Student: The target is a VanZ-like domain-containing protein: MNKGLNYTILSFVKSNYKSLAWAGIILFLSIFHIKTPNSVKEIIIPHFDKIVHLGLYTILSFLLLFENKKSNPIYIRLLFAIFYGILMELFQHFFTNYRSMEIFDIVANTCGVFFGYFLFYLLQNKLKL

The starting minibinder is: SKKVYKIIDELYLNFVFIFLNFYLLQEAAQQDGEKAKKILKKLKKLMKKTFKLIKELFKEYNQ

The two are predicted to dock like this:
């Protein structure tokens, strides 16, 4: 009877489900290599790929802090997001034979993490998150 | 406040649909220009709704 373990897992998933789902979306997009389609470039600014990386990890970081109801130290959640970003870039590198690891993708991911932290900090203090 | 949490929940769902439709656009753009146009229209609607929600959040922030 694993009721104690089941409650712990269920509680963790329930309290972090947005973060977990978003991390899954990042994994999905990393596997399928979302690139700016040519049909979208007509209306999208240059360097859109870096903006996508920034946005994905901004949202991830924000959600991890937003769902941090168990009072985990903030640095653990931020380090997880940064490491997740590095891991996803390594994952893409090994699954695309001719794509080199782009250091600027990792920089964009990490910048996104800190921007998500900044946004959460602003909203937490004024909107009582 | 409950209004802020509702706005964040709606923003979250909108971002989920935006990114999934962006993936679908990537696939459709290589195969089916008609399908790609439909997905682009959905993305434009989702982007407009997202901006509206961001404006509402900004109003709450300034109060």
């Amino acid at each position: 009877m694993n009721k104690g373990l089941n409650y712990t897992i269920l509680s963790f998933v329930k309290s972090n489900y947005k973060s977990l789902a978003w991390a899954g979306i990042i994994l999905f997009l990393s596997i399928f290599h979302i690139k700016t389609p040519n049909s979208v470039k007509e209306i999208i600014i240059p360097h859109f790929d870096k903006i996508v990386h920034l946005g994905l990890y901004t949202i991830l970081s924000f959600l991890l802090l937003f769902e941090n109801k168990k009072s985990n130290p903030i640095y653990i959640r931020l380090l997880f997001a940064i490491f997740y970003g590095i891991l996803m870039e390594l994952f893409q590198h090994f699954f695309t034979n001719y794509r080199s690891m782009e250091i600027f993708d990792i920089v964009a991911n990490t910048c996104g993490v800190f921007f998500g932290y900044f946004l959460f900090y602003l909203l937490q203090n004024k909107l009582k998150l | 406040s409950k209004k802020v949490y509702k706005i964040i929940d709606e923003l979250y769902l909108n971002f989920v649909f935006i990114f999934l439709n962006f993936y679908l656009l990537q696939e459709a753009a290589q195969q089916d220009g008609e399908k790609a146009k439909k997905i682009l229209k959905k993305l434009k609607k989702l982007m407009k709704k997202t901006f509206k929600l961001i404006k509402e959040l900004f109003k709450e922030y300034n109060q």

All structures and binding effects here are computed, not measured, and may be mistaken.

How would you tag the binder changes F19H+Y61E: better, worse or tie?

Tutor: Worse in the prediction, by far. Binder F19 rests against target W22, L29 and L56, while binder Y61 touches target K126 and hydrogen-bonds to it through its own backbone. With both made more polar, the binder has no reliable placement. Lost hydrophobic contact is plausible, but either change could be responsible.

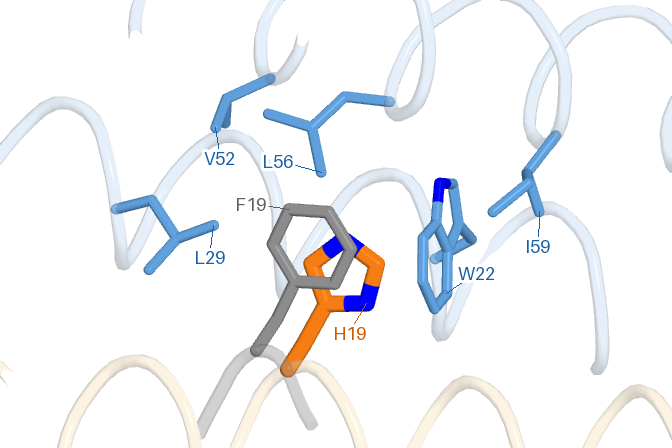
F19H, with the old side chain gray, the new one orange, and target W22, L29, V52, L56 and I59 blue. In every panel, a dashed line is a polar contact in that particular model; only those that persist from model to model count as bonds in the text.

Student: Could Y12F weaken the interaction?

Tutor: Unlikely; it should stay similar. Removing the hydroxyl costs a hydrogen bond to the backbone of target K18, but the ring still meets target K18 and L63 and adds W22. Binder I8 also loses target L129. The ring seems to matter more than its hydroxyl. The starting design remains the reference, our best so far.

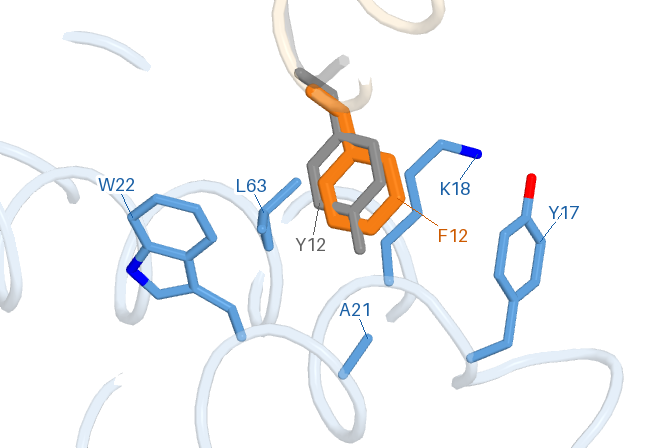
Y12F beside target K18, W22 and L63.

Student: Is L57A worth synthesizing, going by its predicted binding?

Tutor: No, it probably binds far worse. Binder L57, in the second helix, only grazes target L123 and L127, yet with alanine no convincing complex emerges. Such light contacts hardly explain that; the leucine may support the binder's own fold.

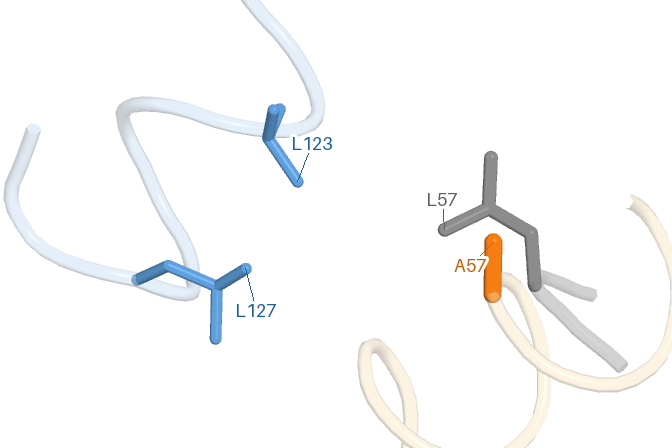
L57A near target L123 and L127.

Student: Suppose D9Q+Y12D were introduced. What would happen?

Tutor: Binding would probably weaken greatly. Binder D9 forms a salt bridge with target K18, and binder Y12 lies against target K18 and L63. This candidate removes both the bridging charge and the ring, and its position becomes uncertain. I cannot separate their effects.

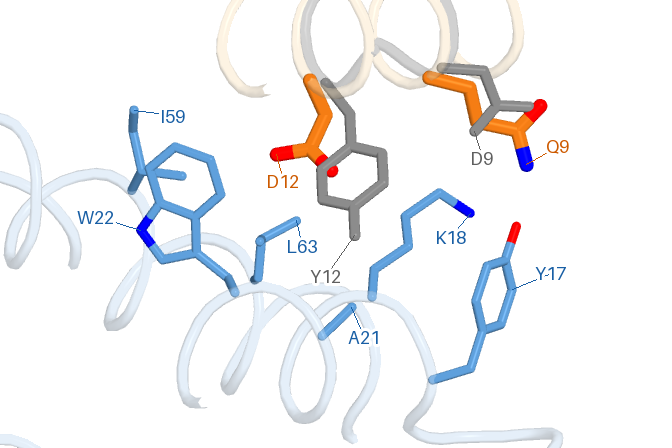
D9Q+Y12D laid onto the reference pose, near target K18, W22 and L63.

Student: Is Y61L predicted to bind weaker than the reference, or stronger?

Tutor: Weaker, most likely. Leucine, near the binder's C-terminus, touches target L123, K126 and L127, but the backbone hydrogen bond to K126 disappears. The middle of the first helix gains contacts, while binder Y5 and I8 lose target L129, and I8 also loses target F62. Loosening that end may outweigh the gains.

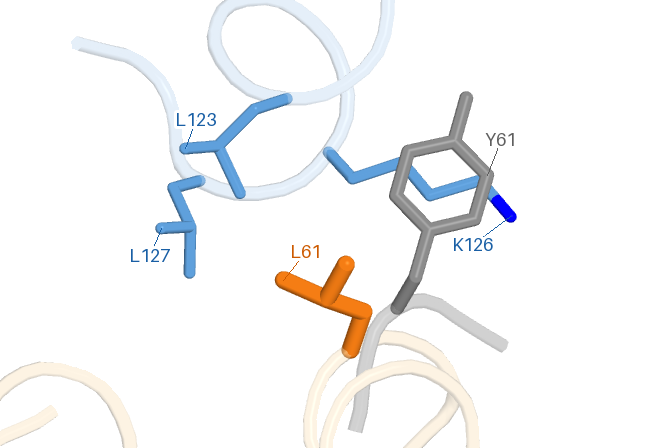
Y61L with target L123, K126 and L127, the old binder laid onto the new pose.

Student: Better, worse or tie for V16Y?

Tutor: Much worse, as modelled. Binder V16 fits against target W22 and I25, whereas the tyrosine candidate finds no clear docking position. The space probably suits a small hydrophobic side chain and cannot take a large ring.

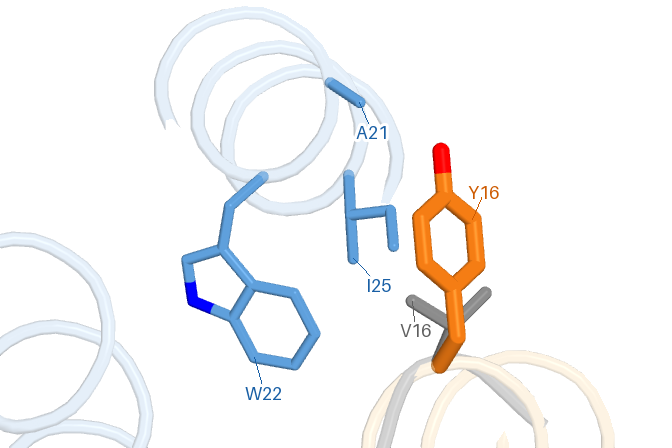
V16Y beside target A21, W22 and I25.

Student: Could F58Y+Y61I weaken the interaction?

Tutor: Yes, it likely does. Binder F58 has no lasting contact with the target, while binder Y61 holds target K126. The new arrangement is too uncertain to read, so the cause could be the added hydroxyl at 58, the missing ring at 61, or both.

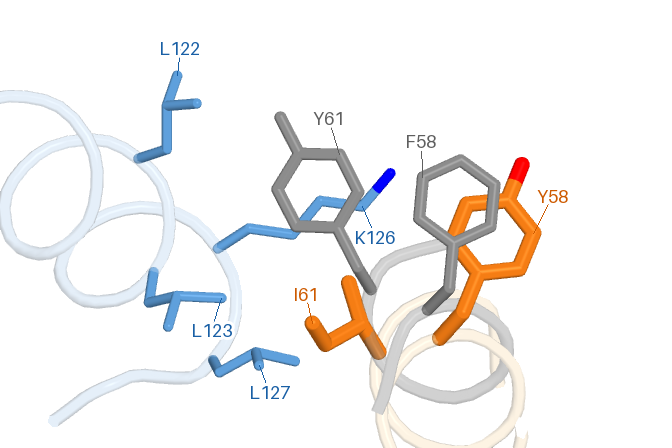
F58Y+Y61I laid onto the reference pose, near target L122, L123, K126 and L127.

Student: Is F15W+F22Q worth making?

Tutor: No, it probably binds far worse. In the first helix, binder F15 sits on target W22 and I59, and binder F22 on target F48. The candidate cannot be placed with confidence. Tryptophan may crowd its site, or polar glutamine may be a poor partner for an aromatic ring.

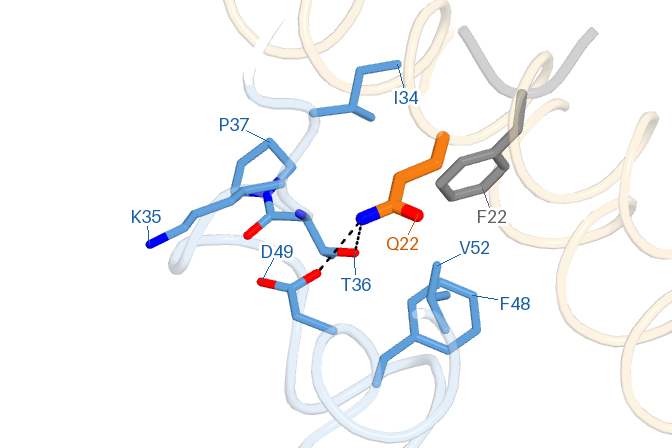
F22Q with target P37, F48 and V52 among its neighbours.

Student: What would happen to binding with L20F?

Tutor: It would probably weaken. Binder L20 makes no consistent target contact. Phenylalanine reaches target F28, but binder Y23 loses that same partner. The rings appear to compete, so the new contact merely displaces an existing one.

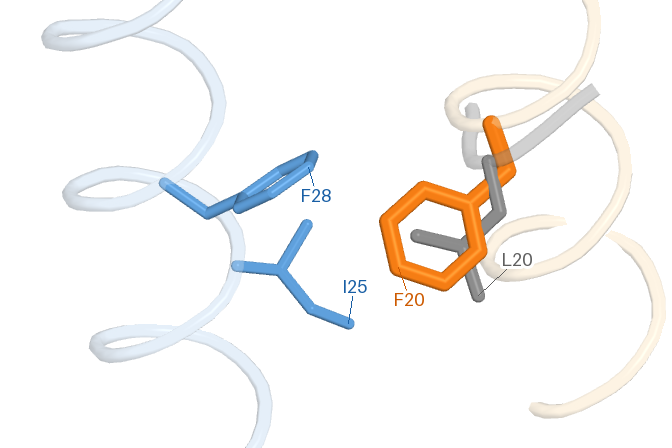
L20F near target I25 and F28.

Student: Is F19Y expected to bind weaker or stronger?

Tutor: Stronger, most likely. The ring keeps target W22, L29 and L56 and adds V52, and the tyrosine hydrogen-bonds to the backbone of V52 and L56. Nearby, binder Y12, F22 and Y23 gain target W22, V52 and L29, respectively. The hydroxyl seems to supply a polar anchor without sacrificing hydrophobic packing. This candidate becomes the reference.

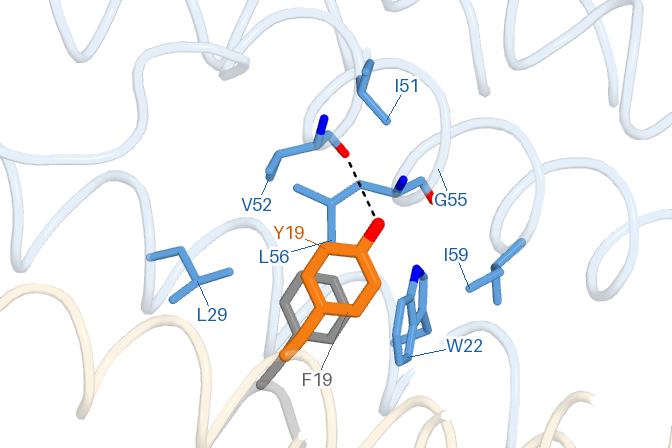
F19Y among target W22, L29, V52 and L56.

Student: Which tag fits Y23F+L57F: better, worse or tie?

Tutor: Worse, with a large predicted loss. Binder position 23 still meets target F28, L29 and F32, and position 57 still meets target L123, but the binder shifts. Its Y5 loses target L129, while its L25 reaches target V40 and its Q26 bonds to the backbone of target H33 and K35. These contacts do not readily explain the drop.

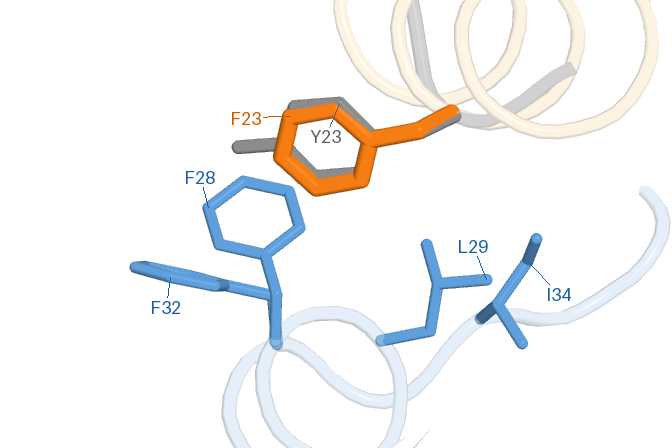
Y23F with target F28, L29, F32 and I34, the old binder laid onto the new pose.

Student: Could L25F weaken the interaction?

Tutor: Unlikely; it should strengthen it. Binder L25 has no regular partner on the target, and the larger phenylalanine reaches target V40. That extends the hydrophobic interface, apparently outweighing binder F22's loss of target V52. The reference now carries F19Y+L25F.

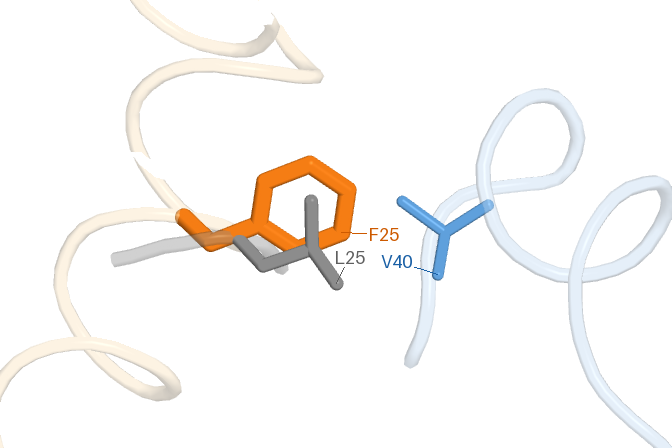
L25F beside target V40.

Student: Is L57R+N62D worth synthesizing?

Tutor: No, expect far weaker binding. Binder L57 lightly brushes target L123 and L127, as binder N62 does target K126. With both charged, no dependable binding position emerges. Arginine may suit those leucines poorly or disturb the fold, though N62D could contribute too.

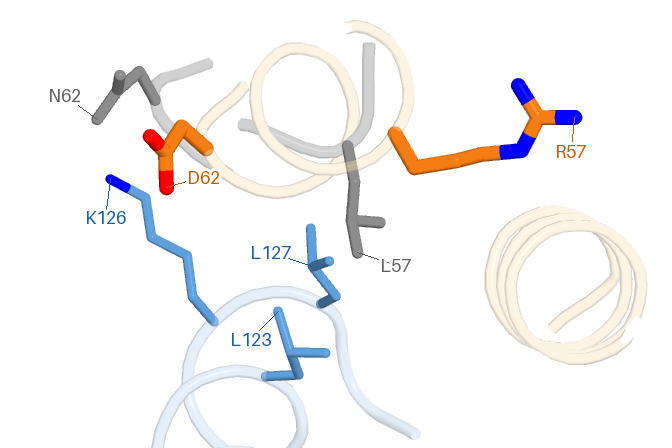
L57R+N62D laid onto the reference pose, near target L123, K126 and L127.

Student: Suppose F15W+F25H went in. What then?

Tutor: Binding would probably fall sharply. Binder F15 covers target W22 and I59, and binder F25 covers target V40; afterwards the complex is poorly defined. Extra bulk at 15 or polarity at 25 could explain it. Both candidates containing F15W fare badly, but neither isolates it.

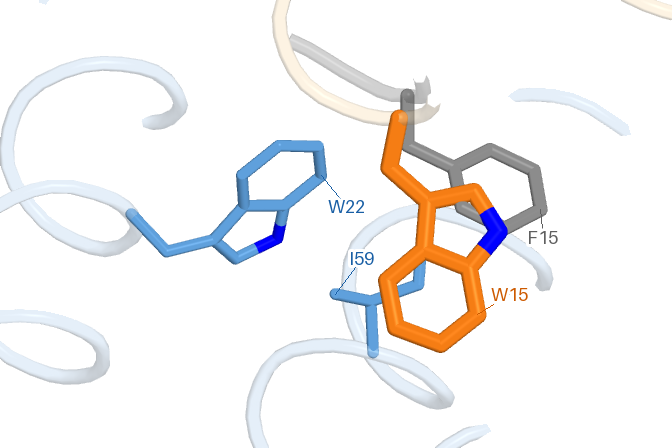
F15W beside target W22 and I59.

Student: Is Y19F predicted to bind weaker than the reference, or stronger?

Tutor: Much weaker, most likely. Phenylalanine retains target W22, L29 and L56 but gives up the contact with V52 and the backbone hydrogen bonds. Binder Y23 also loses target I34, and binder Q26 its bond to target T36. Since only a hydroxyl is removed, this supports its importance at 19.

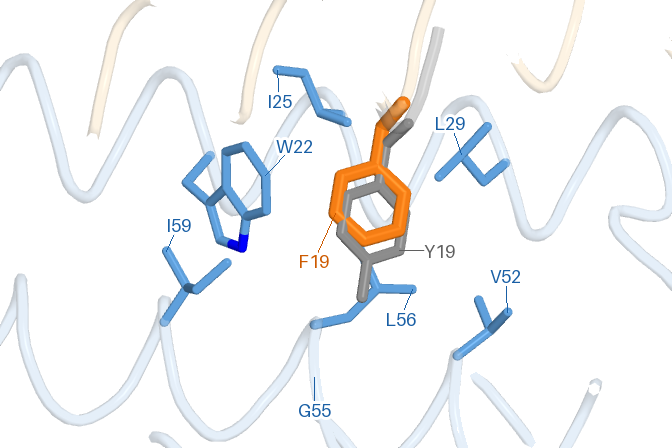
Y19F among target W22, L29, V52 and L56.

Student: Better, worse or tie for I8V+Y12D?

Tutor: Far worse, by prediction. Binder I8 nestles among target F62, F66 and L129, while binder Y12 engages target K18, W22 and L63. The candidate has no trustworthy placement. Both changes remove hydrophobic surface, and aspartate adds charge. I suspect the lost ring, although Y12D never appears alone.

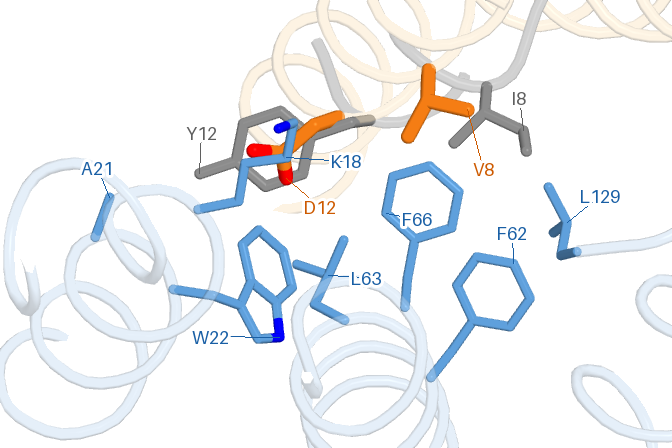
I8V+Y12D near target K18, W22, F62, L63, F66 and L129.

Student: Could K49E+K59D weaken the interaction?

Tutor: Unlikely; it is predicted to strengthen it. Neither position in the binder's second helix holds a target contact, before or after, though binder F25 gains target I43. Swapping lysines for acids might improve electrostatics with this lysine-rich target, or within the binder, but direct contacts do not explain it. Both changes join the reference.

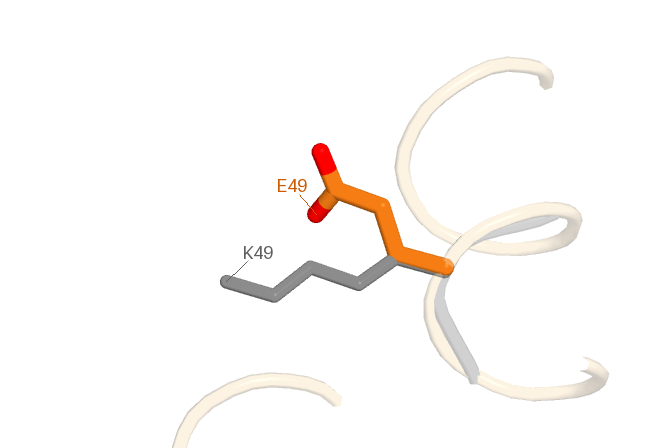
K49E, with no target residue close enough to be drawn.

Student: Is Y61I worth making, judging by its expected affinity?

Tutor: No, it probably binds far worse. Binder Y61 lies against target L122 and K126, with a backbone hydrogen bond to the latter; isoleucine keeps only the packing against K126. Binder I8, F25 and Q26 lose target L129, I43 and P37, respectively, although binder A29 gains P37. The tyrosine may help seat the whole binder.

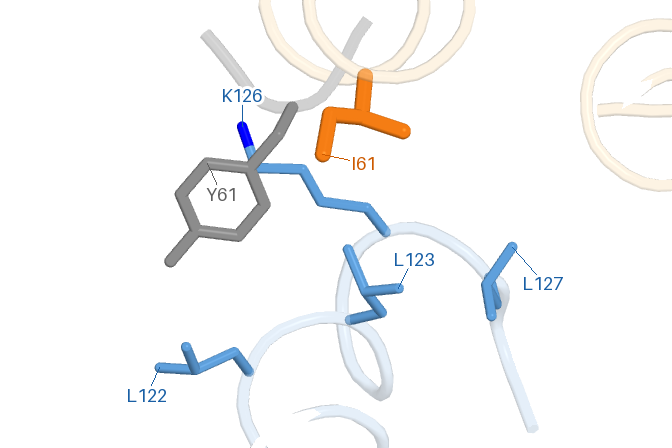
Y61I beside target L122, L123, K126 and L127.

Student: What would F22Y+Y61I do to binding?

Tutor: It would probably weaken it. Binder Y22 keeps target F48 and adds V52. Binder I61 touches target L123 and K126 but lacks the L122 contact and the hydrogen bond. The distant shifts seen with Y61I recur, while binder F25 gains target I44 and binder Q26 bonds to the backbone of target I34. The loss is smaller than with Y61I alone, so F22Y may partly compensate.

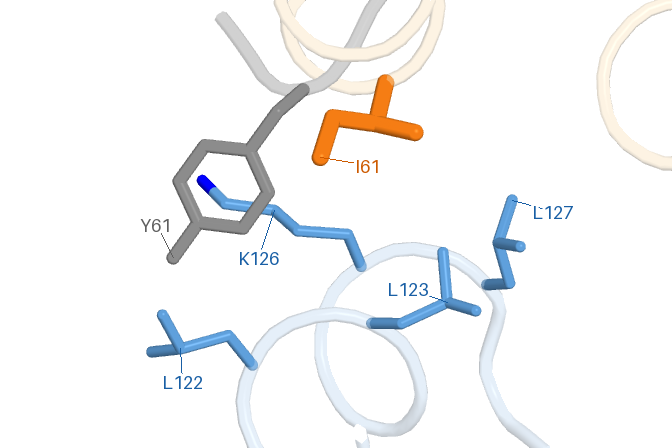
Y61I in the paired candidate, near target L122, L123, K126 and L127.

Student: Which design comes out best overall?

Tutor: F19Y+L25F+K49E+K59D, predicted to bind far better than the start: SKKVYKIIDELYLNFVFIYLNFYLFQEAAQQDGEKAKKILKKLKKLMKETFKLIKELFDEYNQ

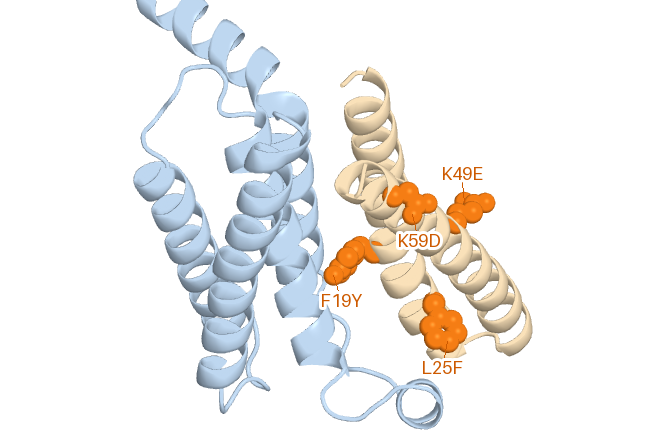
The final complex, with the target pale blue, the binder pale orange and the changed side chains as orange spheres.

Student: What does this target want from a binder?

Tutor: The predictions favor a long hydrophobic, aromatic face on the binder's first helix: I8, a ring at 12, F15, a compact V16, F22 and Y23, with D9 pairing with target K18. They prefer tyrosine at 19, bonding to the backbone of target V52 and L56, and phenylalanine at 25, reaching target V40 and I43. On the second helix they favor keeping L57 and Y61, with acids together at 49 and 59.

They disfavor a large ring at 16 or 20, alanine at 57, and leucine or isoleucine at 61. Trading the interface's aromatic residues for polar or charged ones also looks best avoided, though that evidence comes from paired changes.